# A helical minibinder against a bS18 alanine N-acetyltransferase

The binder covered a mixed surface of [ribosomal protein bS18]-alanine N-acetyltransferase from Betaproteobacteria: a polar helix, a stretch of sheet bearing both hydrophobic and charged side chains, and flanking loops rich in aromatic residues.

Target sequence: MQALAFAPMREEDLDWVSAREAELHAHPWSRGNFADSLASGYDAWVLTCDGVSAGYAIVMNVLDEAHLLDIGIVAALQGRGLAMRFLDWLAEGAKARGACDFYLEVRPSNAAALRLYARSGFVEIGRRRGYYPAADGREDAIVMRRTL

Starting binder, 72 residues: MDEIEKKIREIRREILEGLKEMKNLNKEEQKERYKELMELLEELEELVEEFGEDGYIYQFNIFERLLEKLEE

The predicted pose of the binder on its target:
């Protein structure tokens, strides 16, 4: 049985979050970006599973939109549906705050994230050509939306 | 390159603040503020491209789209 709890991310969480980010993502956020997200009042959360830190997420709420800026689940706990449950919880929170749509951007090369987002109700609505740096030049950004 | 990131964070916060306050301005003030935010957005674009972090690039993309939606 997996008991999930969601707590606001705090400055004392940032070393842990940054370390997990570096382990989980090919193109990780800096610690500065996480710190700036907290200082800017973004919805920043830490997920625990059975009392153990299991993940983190950052959501920016602006106008009537919510934007998933980042999400991570520790490697040892992946494959158990935690990311999908976290996304659903975040979507419920965004809806409660008045958002009509939940957006994200993702690299086409991130096949695992694409599968997760599709299963979580996000659909591709567009692409931004050449926005992200890559080893061979630039990579597109896929824009996805989940109606809330 | 801590200095580039520091500048990104400063500009990002100013754009975000300007977007939040935009609807509280009269029409003439909105036009002037929009022009100021577009100049900041252009500067931000160069910085995030140089710094190369996906998170800052995505936030730039969000601001660009939001400012496009607010154009008169």
């Amino acid at each position: 049985m997996q008991a999930l709890a969601f707590a606001p991310m705090r400055e004392e969480d940032l070393d842990w979050v940054s370390a997990r980010e570096a382990e989980l993502h090919a193109h990780p956020w800096s610690r500065g970006n996480f710190a700036d997200s907290l200082a800017s009042g973004y919805d920043a959360w830490v997920l625990t599973c059975d009392g153990v830190s299991a993940g983190y997420a950052i959501v920016m709420n602006v106008l009537d939109e919510a934007h998933l800026l980042d999400i991570g689940i520790v490697a040892a706990l992946q494959g158990r549906g935690l990311a999908m449950r976290f996304l659903d919880w975040l979507a419920e929170g965004a809806k409660a705050r008045g958002a009509c749509d939940f957006y994200l951007e993702v690299r086409p090369s991130n096949a695992a994230a694409l599968r997760l987002y599709a299963r979580s109700g996000f659909v591709e609505i567009g692409r931004r050509r050449g926005y992200y740096p890559a080893a061979d030049g630039r990579e597109d950004a896929i824009v996805m939306r989940r109606t809330l | 390159m801590d200095e580039i990131e520091k500048k990104i964070r400063e500009i990002r916060r100013e754009i975000l603040e300007g977007l939040k306050e935009m609807k509280n301005l009269n029409k003439e003030e909105q036009k002037e503020r929009y022009k100021e935010l577009m100049e900041l957005l252009e500067e931000l674009e160069e910085l995030v491209e140089e710094f190369g972090e996906d998170g800052y690039i995505y936030q730039f993309n969000i601001f660009e789209r939001l400012l496009e939606k607010l154009e008169e």

Binder helix 1 lay against the target's Asp36 and Tyr42. The binder loop at position 53 met the target's Trp29 and Ser30, and helix 3 ran across the sheet beside the target's Tyr131 and Tyr132. All structures and binding effects described here were computed, and none was measured.

Each variant was made from the baseline, the most favorable design up to that point, and compared with it. Edits were carried forward only when a variant improved on the baseline.

## The Ser30 rim and the Tyr131 loop

E53P was a large predicted loss for binding. The binder's Glu53 had rested against the target's Trp29 and Ser30 and hydrogen-bonded to Ser30, including its backbone. Proline only grazed the target's Asn33, and the binder's Tyr56 and Gln59 lost their bonds to that residue. A rigid, nonpolar ring probably suited this polar rim poorly.

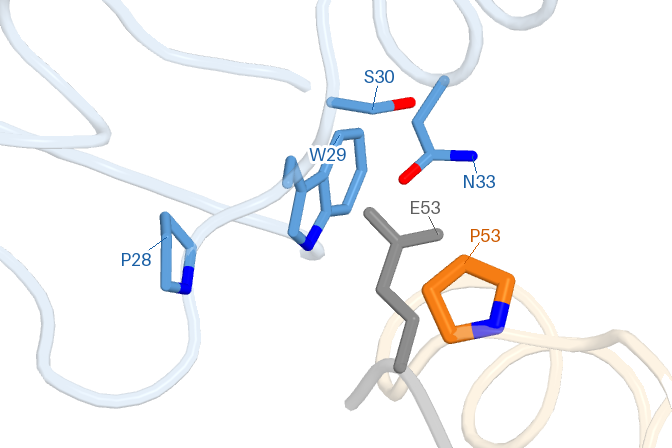
E53P beside the target's Trp29, Ser30 and Asn33, with the old side chain gray, the new one orange and target residues blue. Only one of the repeated predictions is pictured each time, with dashes for its possible hydrogen bonds; the discussion ignores those that don't recur across predictions.

For N61T, predicted affinity showed no real departure from the baseline. Threonine gave up asparagine's hydrogen bond to the target's Glu105 but formed one to Tyr131 and stayed against Arg128. One polar partner apparently substituted for another.

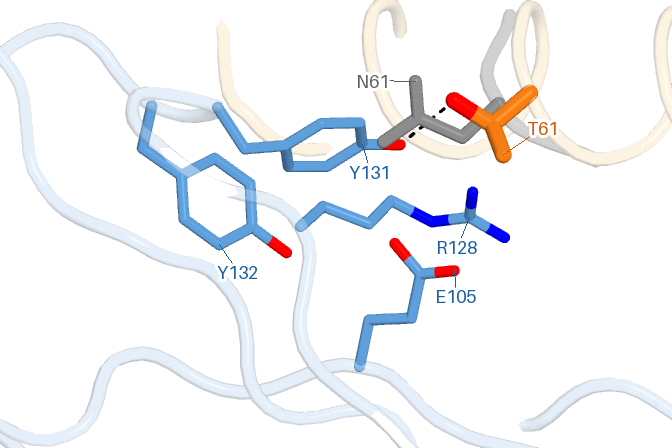
N61T with the target's Glu105, Arg128 and Tyr131.

F60I destabilized the modelled complex. Both phenylalanine and isoleucine only brushed the target's Tyr131, so direct contacts did not explain the decline. A β-branched side chain may have sat less comfortably in helix 3.

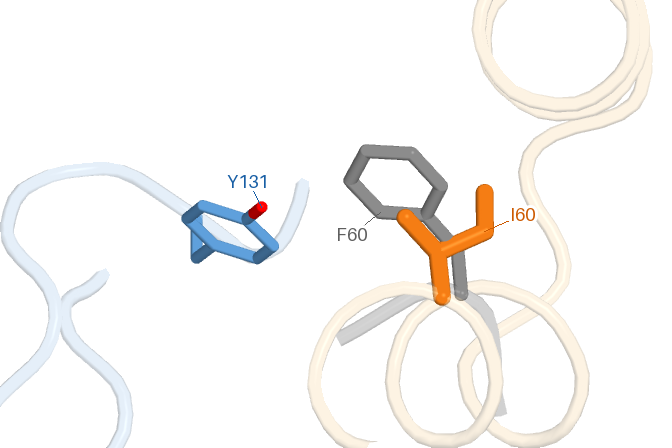
F60I next to the target's Tyr131.

## Helix 3 across the sheet and its edges

Together, E53V, Y58L and I62V appeared detrimental to predicted binding. The binder's Val53 lost the hydrogen bonds to the target's Ser30. Leu58 still touched the target's Leu69 and Glu105 but could not replace tyrosine's bond to His67, while Val62 kept isoleucine's partners. The proline result cast suspicion on position 53, although these edits were not separated.

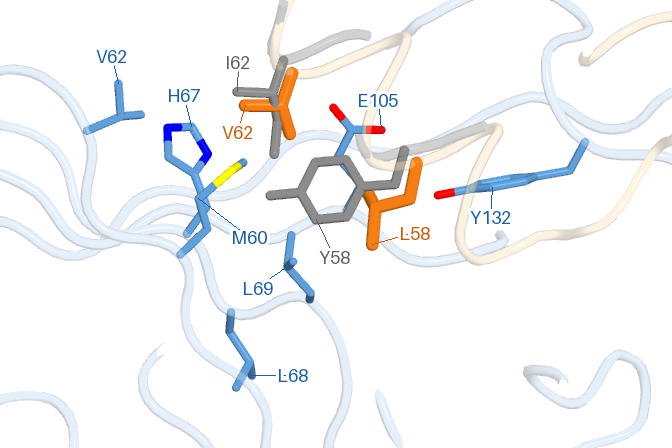
Y58L and I62V near the target's Met60, His67, Leu69 and Glu105.

Per the model, Y56Q probably left recognition of the target intact. Like tyrosine, glutamine lay against the target's Asn33 and hydrogen-bonded to it, though no longer through the backbone. The aromatic ring seemed dispensable here.

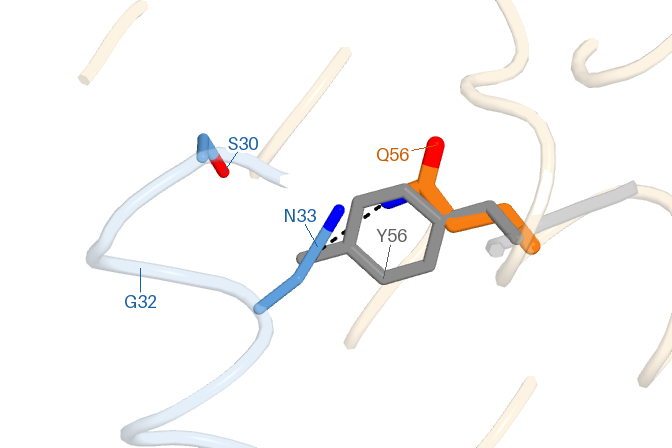
Y56Q beside the target's Ser30, Gly32 and Asn33.

E64Q was predicted to be binding-neutral. Replacing the acid with an amide moved the hydrogen bond from the target's Tyr131 to its Arg128, suggesting that this edge did not need a negative charge.

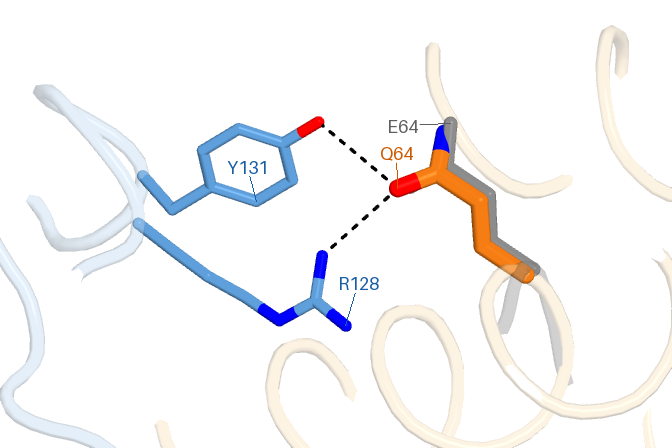
E64Q with the target's Arg128 and Tyr131.

With I4E, E10K and Y58S, computed affinity stayed level with the baseline. Binder positions 4 and 10 made no lasting target contact before or after. Ser58 gave up tyrosine's contacts with the target's His67, Leu69, Leu104 and Glu105 and hydrogen-bonded to Tyr132 instead. The large ring evidently contributed less than its contacts suggested.

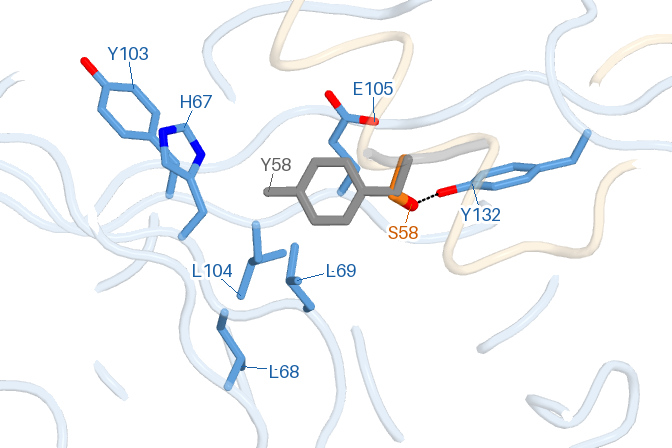
Y58S among the target's His67, Leu69, Glu105 and Tyr132.

F51Y, E53D and N61H left the stability of the modelled complex essentially unchanged. The binder's Tyr51 came just within reach of the target's Ser30. The shorter Asp53 kept the bond to the Ser30 backbone and added one to the target's Asn33, and His61 reproduced asparagine's contacts. Preserving polar character probably made these exchanges easy to absorb.

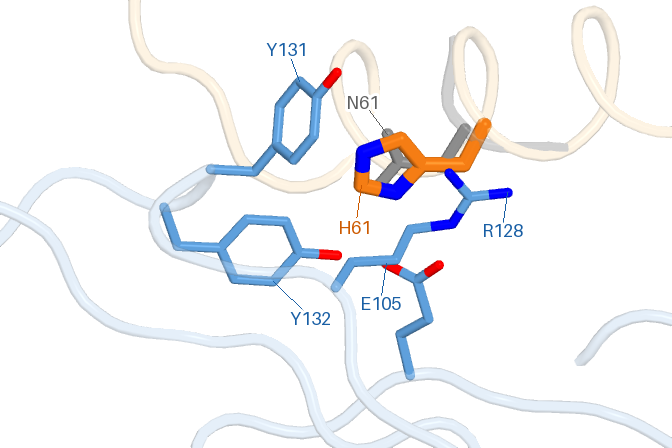
N61H with the target's Glu105, Arg128 and Tyr131.

## The Arg107 corner and the start of helix 3

E49S, D54Y and F60L appeared strongly detrimental in the prediction. The binder's Asp54 had formed a salt bridge with the target's Arg107. Tyrosine lost it and lay against the target's His27, Tyr132 and Pro133, while Ser49 and Leu60 lost faint contacts with the target. Bulk at 54 was a plausible cause, but so was removing the binder's Phe60, which had already proved sensitive.

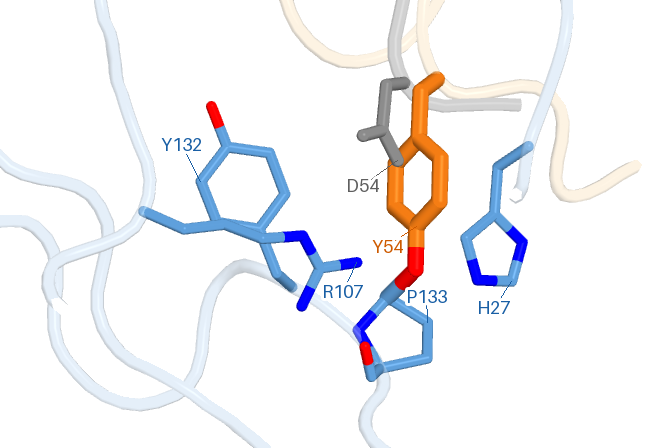
D54Y among the target's His27, Arg107, Tyr132 and Pro133.

Per the model, E5F, D54P and Y58K probably preserved recognition. The binder's Phe5 lost the bond to the target's Ser30, and Lys58 reached the backbone of the target's Leu69. Pro54 retained only the contact with the target's His27, so the bridge to Arg107 was not indispensable in this combination. Proline is often accommodated at the start of a helix, which may have helped.

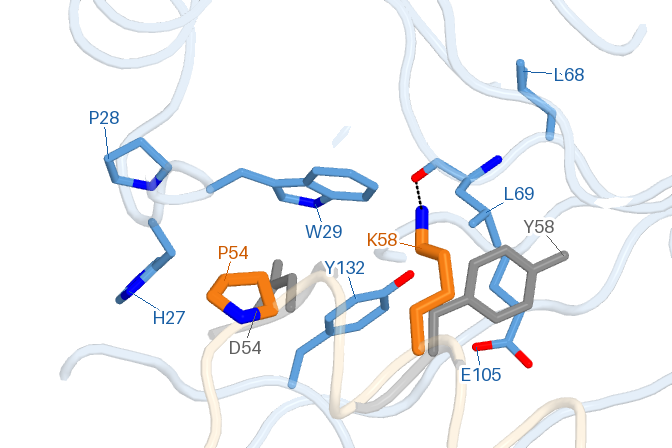
Y58K and D54P with the target's His27, Leu69 and Tyr132.

E5F, E53M and Y58E amounted to a predicted loss for binding. The binder's Phe5 rested on the target's Gly32, and Glu58 bonded to the target's Tyr132, but Met53 made no lasting contact. Salt bridges from the binder's Arg13 and Asp54 also disappeared. Again, a nonpolar residue at 53 accompanied a decline.

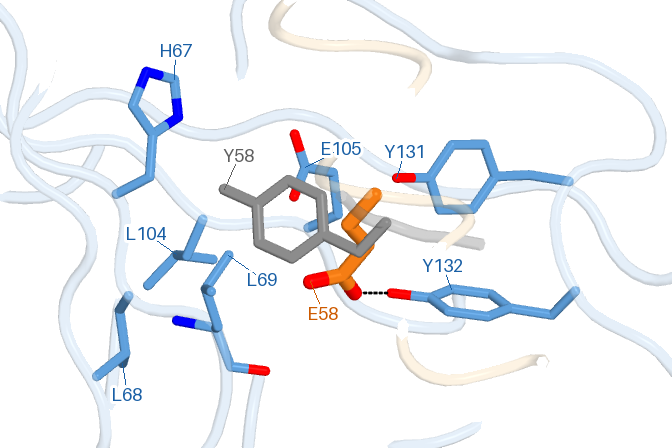
Y58E, from the three-edit variant, with the target's His67, Leu69 and Tyr132.

For Y58E alone, predicted affinity matched the baseline. Glutamate traded tyrosine's contacts on the sheet for packing and a hydrogen bond with the target's Tyr132. Since E5F had also appeared in a neutral variant, E53M became the likeliest cause of the preceding loss.

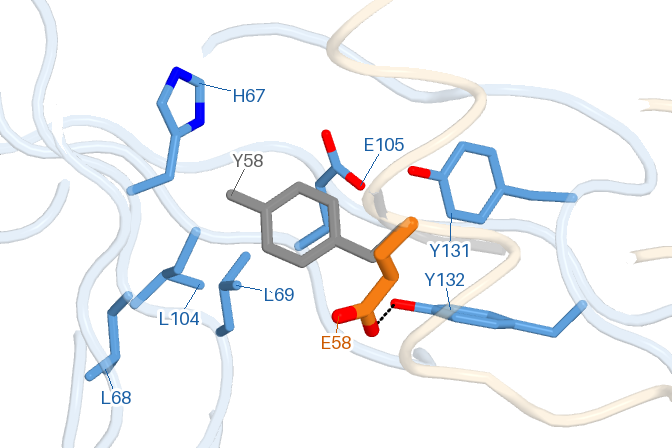
Y58E alone, with the target's His67, Leu69 and Tyr132.

R12K, E53R and D54E neither stabilized nor destabilized the modelled complex appreciably. The binder's Lys12 and Glu54 kept their predecessors' contacts, including salt bridges to the target's Asp36 and Arg107, respectively. Arg53 lay against the target's Ser30 without hydrogen-bonding to it. That tolerance suggested polarity mattered more at 53 than a particular bond or charge.

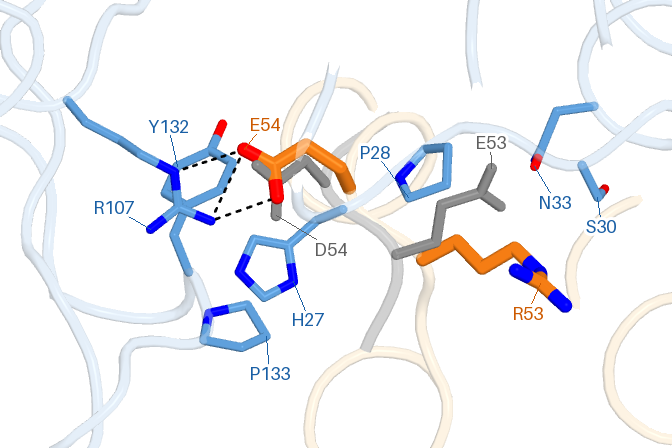
D54E and E53R with the target's His27, Ser30, Arg107 and Tyr132.

D54E, I57F and F63K appeared highly detrimental to predicted binding. The complex could not be placed with confidence, so no new contacts could be read. D54E had been tolerated before, which pointed toward the other edits. Phenylalanine may have crowded the place where the binder's Ile57 met the target's Tyr131 and Tyr132, and lysine put a charge where Phe63 had covered the target's Met60.

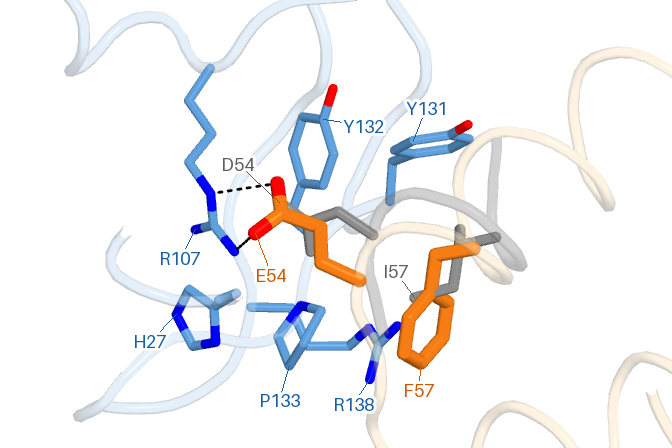
D54E and I57F near the target's Arg107, Tyr131 and Tyr132.

## Helix 1 and the surface from Asp36 to Val62

Per the model, L16F probably enhanced recognition of the target, and it entered the baseline. Leucine had touched only the target's Tyr42, whereas phenylalanine also reached Met60 and Val62. The binder's Leu19 and Gln59 gained contacts on the same patch. The larger ring seemed to fill hydrophobic space that leucine had left open.

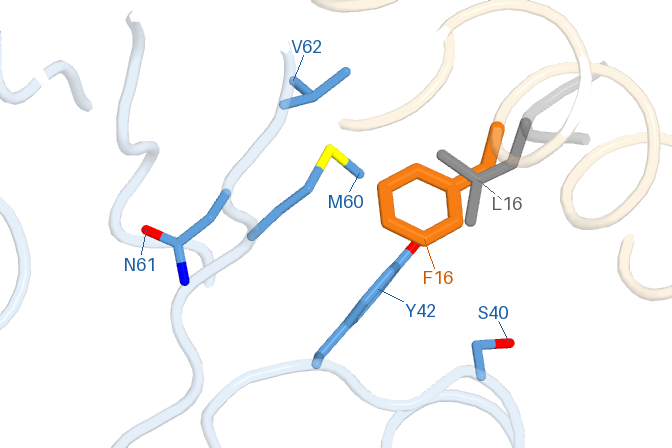
L16F against the target's Tyr42, Met60 and Val62.

R9N, R12K and Y58L were a predicted gain for binding, and all were carried forward. The binder's Asn9 stayed against the target's Asp36 without a salt bridge, while Lys12 kept its bridge to Asp36 but lost arginine's bonds to Ser40 and Tyr42. Leu58 shed tyrosine's hydrogen bonds and remained against the target's Leu69 and Glu105. These mostly reduced contacts did not explain the gain, and no single edit could be credited.

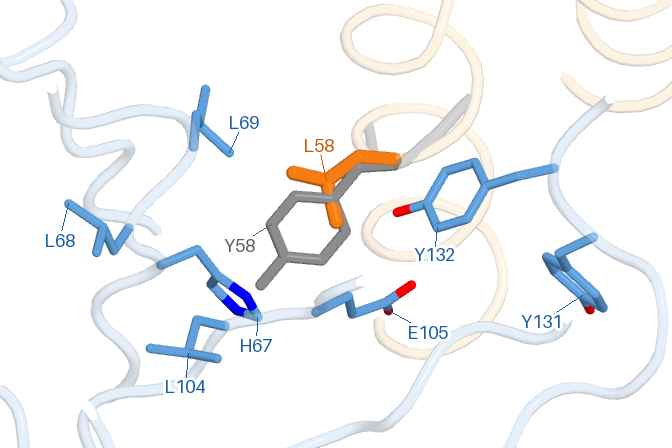
Y58L among the target's His67, Leu69, Leu104 and Glu105.

With R13M, G52D and L66I, computed affinity declined from the baseline. The binder's Met13 exchanged a salt bridge to the target's Asp36 for contact with Ala39. Asp52 gained a bridge to the target's Arg138, and Ile66 touched both Val62 and Leu63 of the target, but the binder's Phe16 lost Val62. Losing another positive charge near Asp36, or disturbing the hydrophobic patch, may have outweighed the additions.

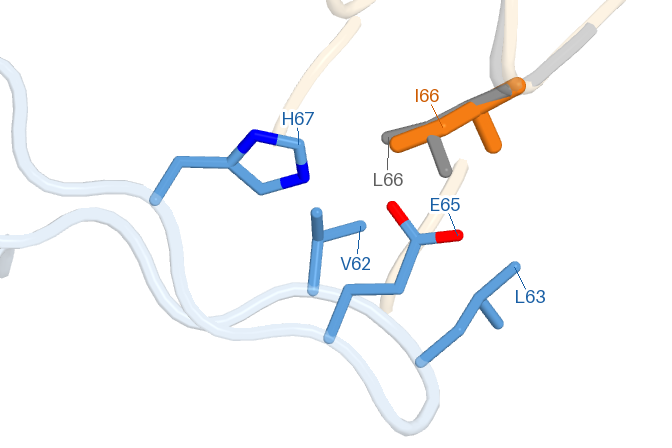
L66I beside the target's Val62 and Leu63.

## The Glu105 and Arg128 edge and neighboring loops

R33Q, G52K and N61S stabilized the modelled complex and joined the baseline. Binder position 33 stayed clear of the target, and Lys52, like glycine, only grazed the target's Pro133. Ser61 kept the bond to the target's Glu105 while withdrawing from Arg128. The binder's Arg65 switched its salt bridge from the target's Glu65 to Glu105, and Phe60 settled against the target's Tyr131. A smaller residue at 61 may have allowed this, though the edit was not tested alone.

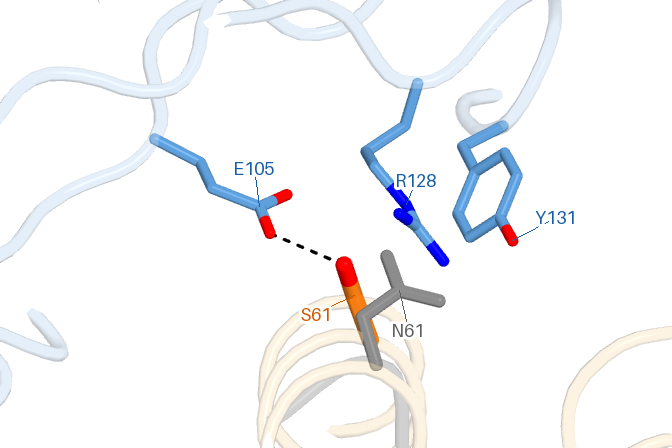
N61S with the target's Glu105, Arg128 and Tyr131.

E53F, D54N and S61I appeared severely detrimental to predicted binding. The binder's Phe53 lost its hold on the target's Trp29, Ser30 and Asn33. Asn54 exchanged the bridge to the target's Arg107 for a bond to the His27 backbone, and Ile61 could not hydrogen-bond to the target's Glu105. The result fit the pattern at 53, but any of these polar losses could have contributed.

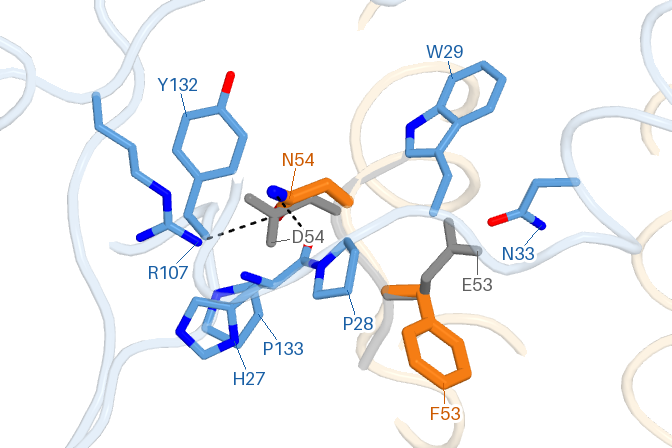
D54N and E53F with the target's His27, Trp29, Asn33 and Arg107.

## What the target asks of a binder

The best design carried R9N, R12K, L16F, R33Q, G52K, Y58L and N61S. Its interface was modelled with confidence, and its predicted binding was far better than that of the starting design.

Final sequence: MDEIEKKINEIKREIFEGLKEMKNLNKEEQKEQYKELMELLEELEELVEEFKEDGYILQFSIFERLLEKLEE

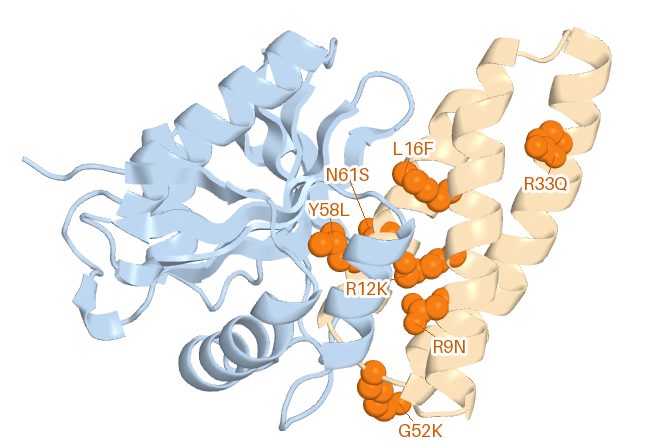
The final complex, with the target pale blue, the binder pale orange and side chains that differ from the start shown as orange spheres.

The predictions favored a large hydrophobic side chain at binder position 16, spanning the target's Tyr42, Met60 and Val62. Phenylalanine there was the only improvement traced to a single edit. Binder residues Leu19, Phe63 and Leu66 extended that hydrophobic cover, and Ile57 and Phe60 lay against the target's Tyr131 loop.

Around these contacts, the predictions favored polar side chains. Binder position 53 accepted glutamate, aspartate or arginine at the target's Ser30 rim. Position 54 accommodated an acid facing the target's Arg107, although proline was tolerated in one combination. Position 61 accepted several hydrogen-bonding residues, with serine in the best design, and positive charges at 12 and 13 complemented the target's Asp36. Position 58 was permissive despite tyrosine's extensive contacts, and 56 and 64 each accepted glutamine.

The predictions argued most consistently against proline or hydrophobic residues at binder position 53, and against replacing Phe60 with an aliphatic side chain. On weaker evidence from combined edits, they also discouraged aromatic bulk at 54 or 57, a charge at 63, and nonpolar residues at 13 or 61.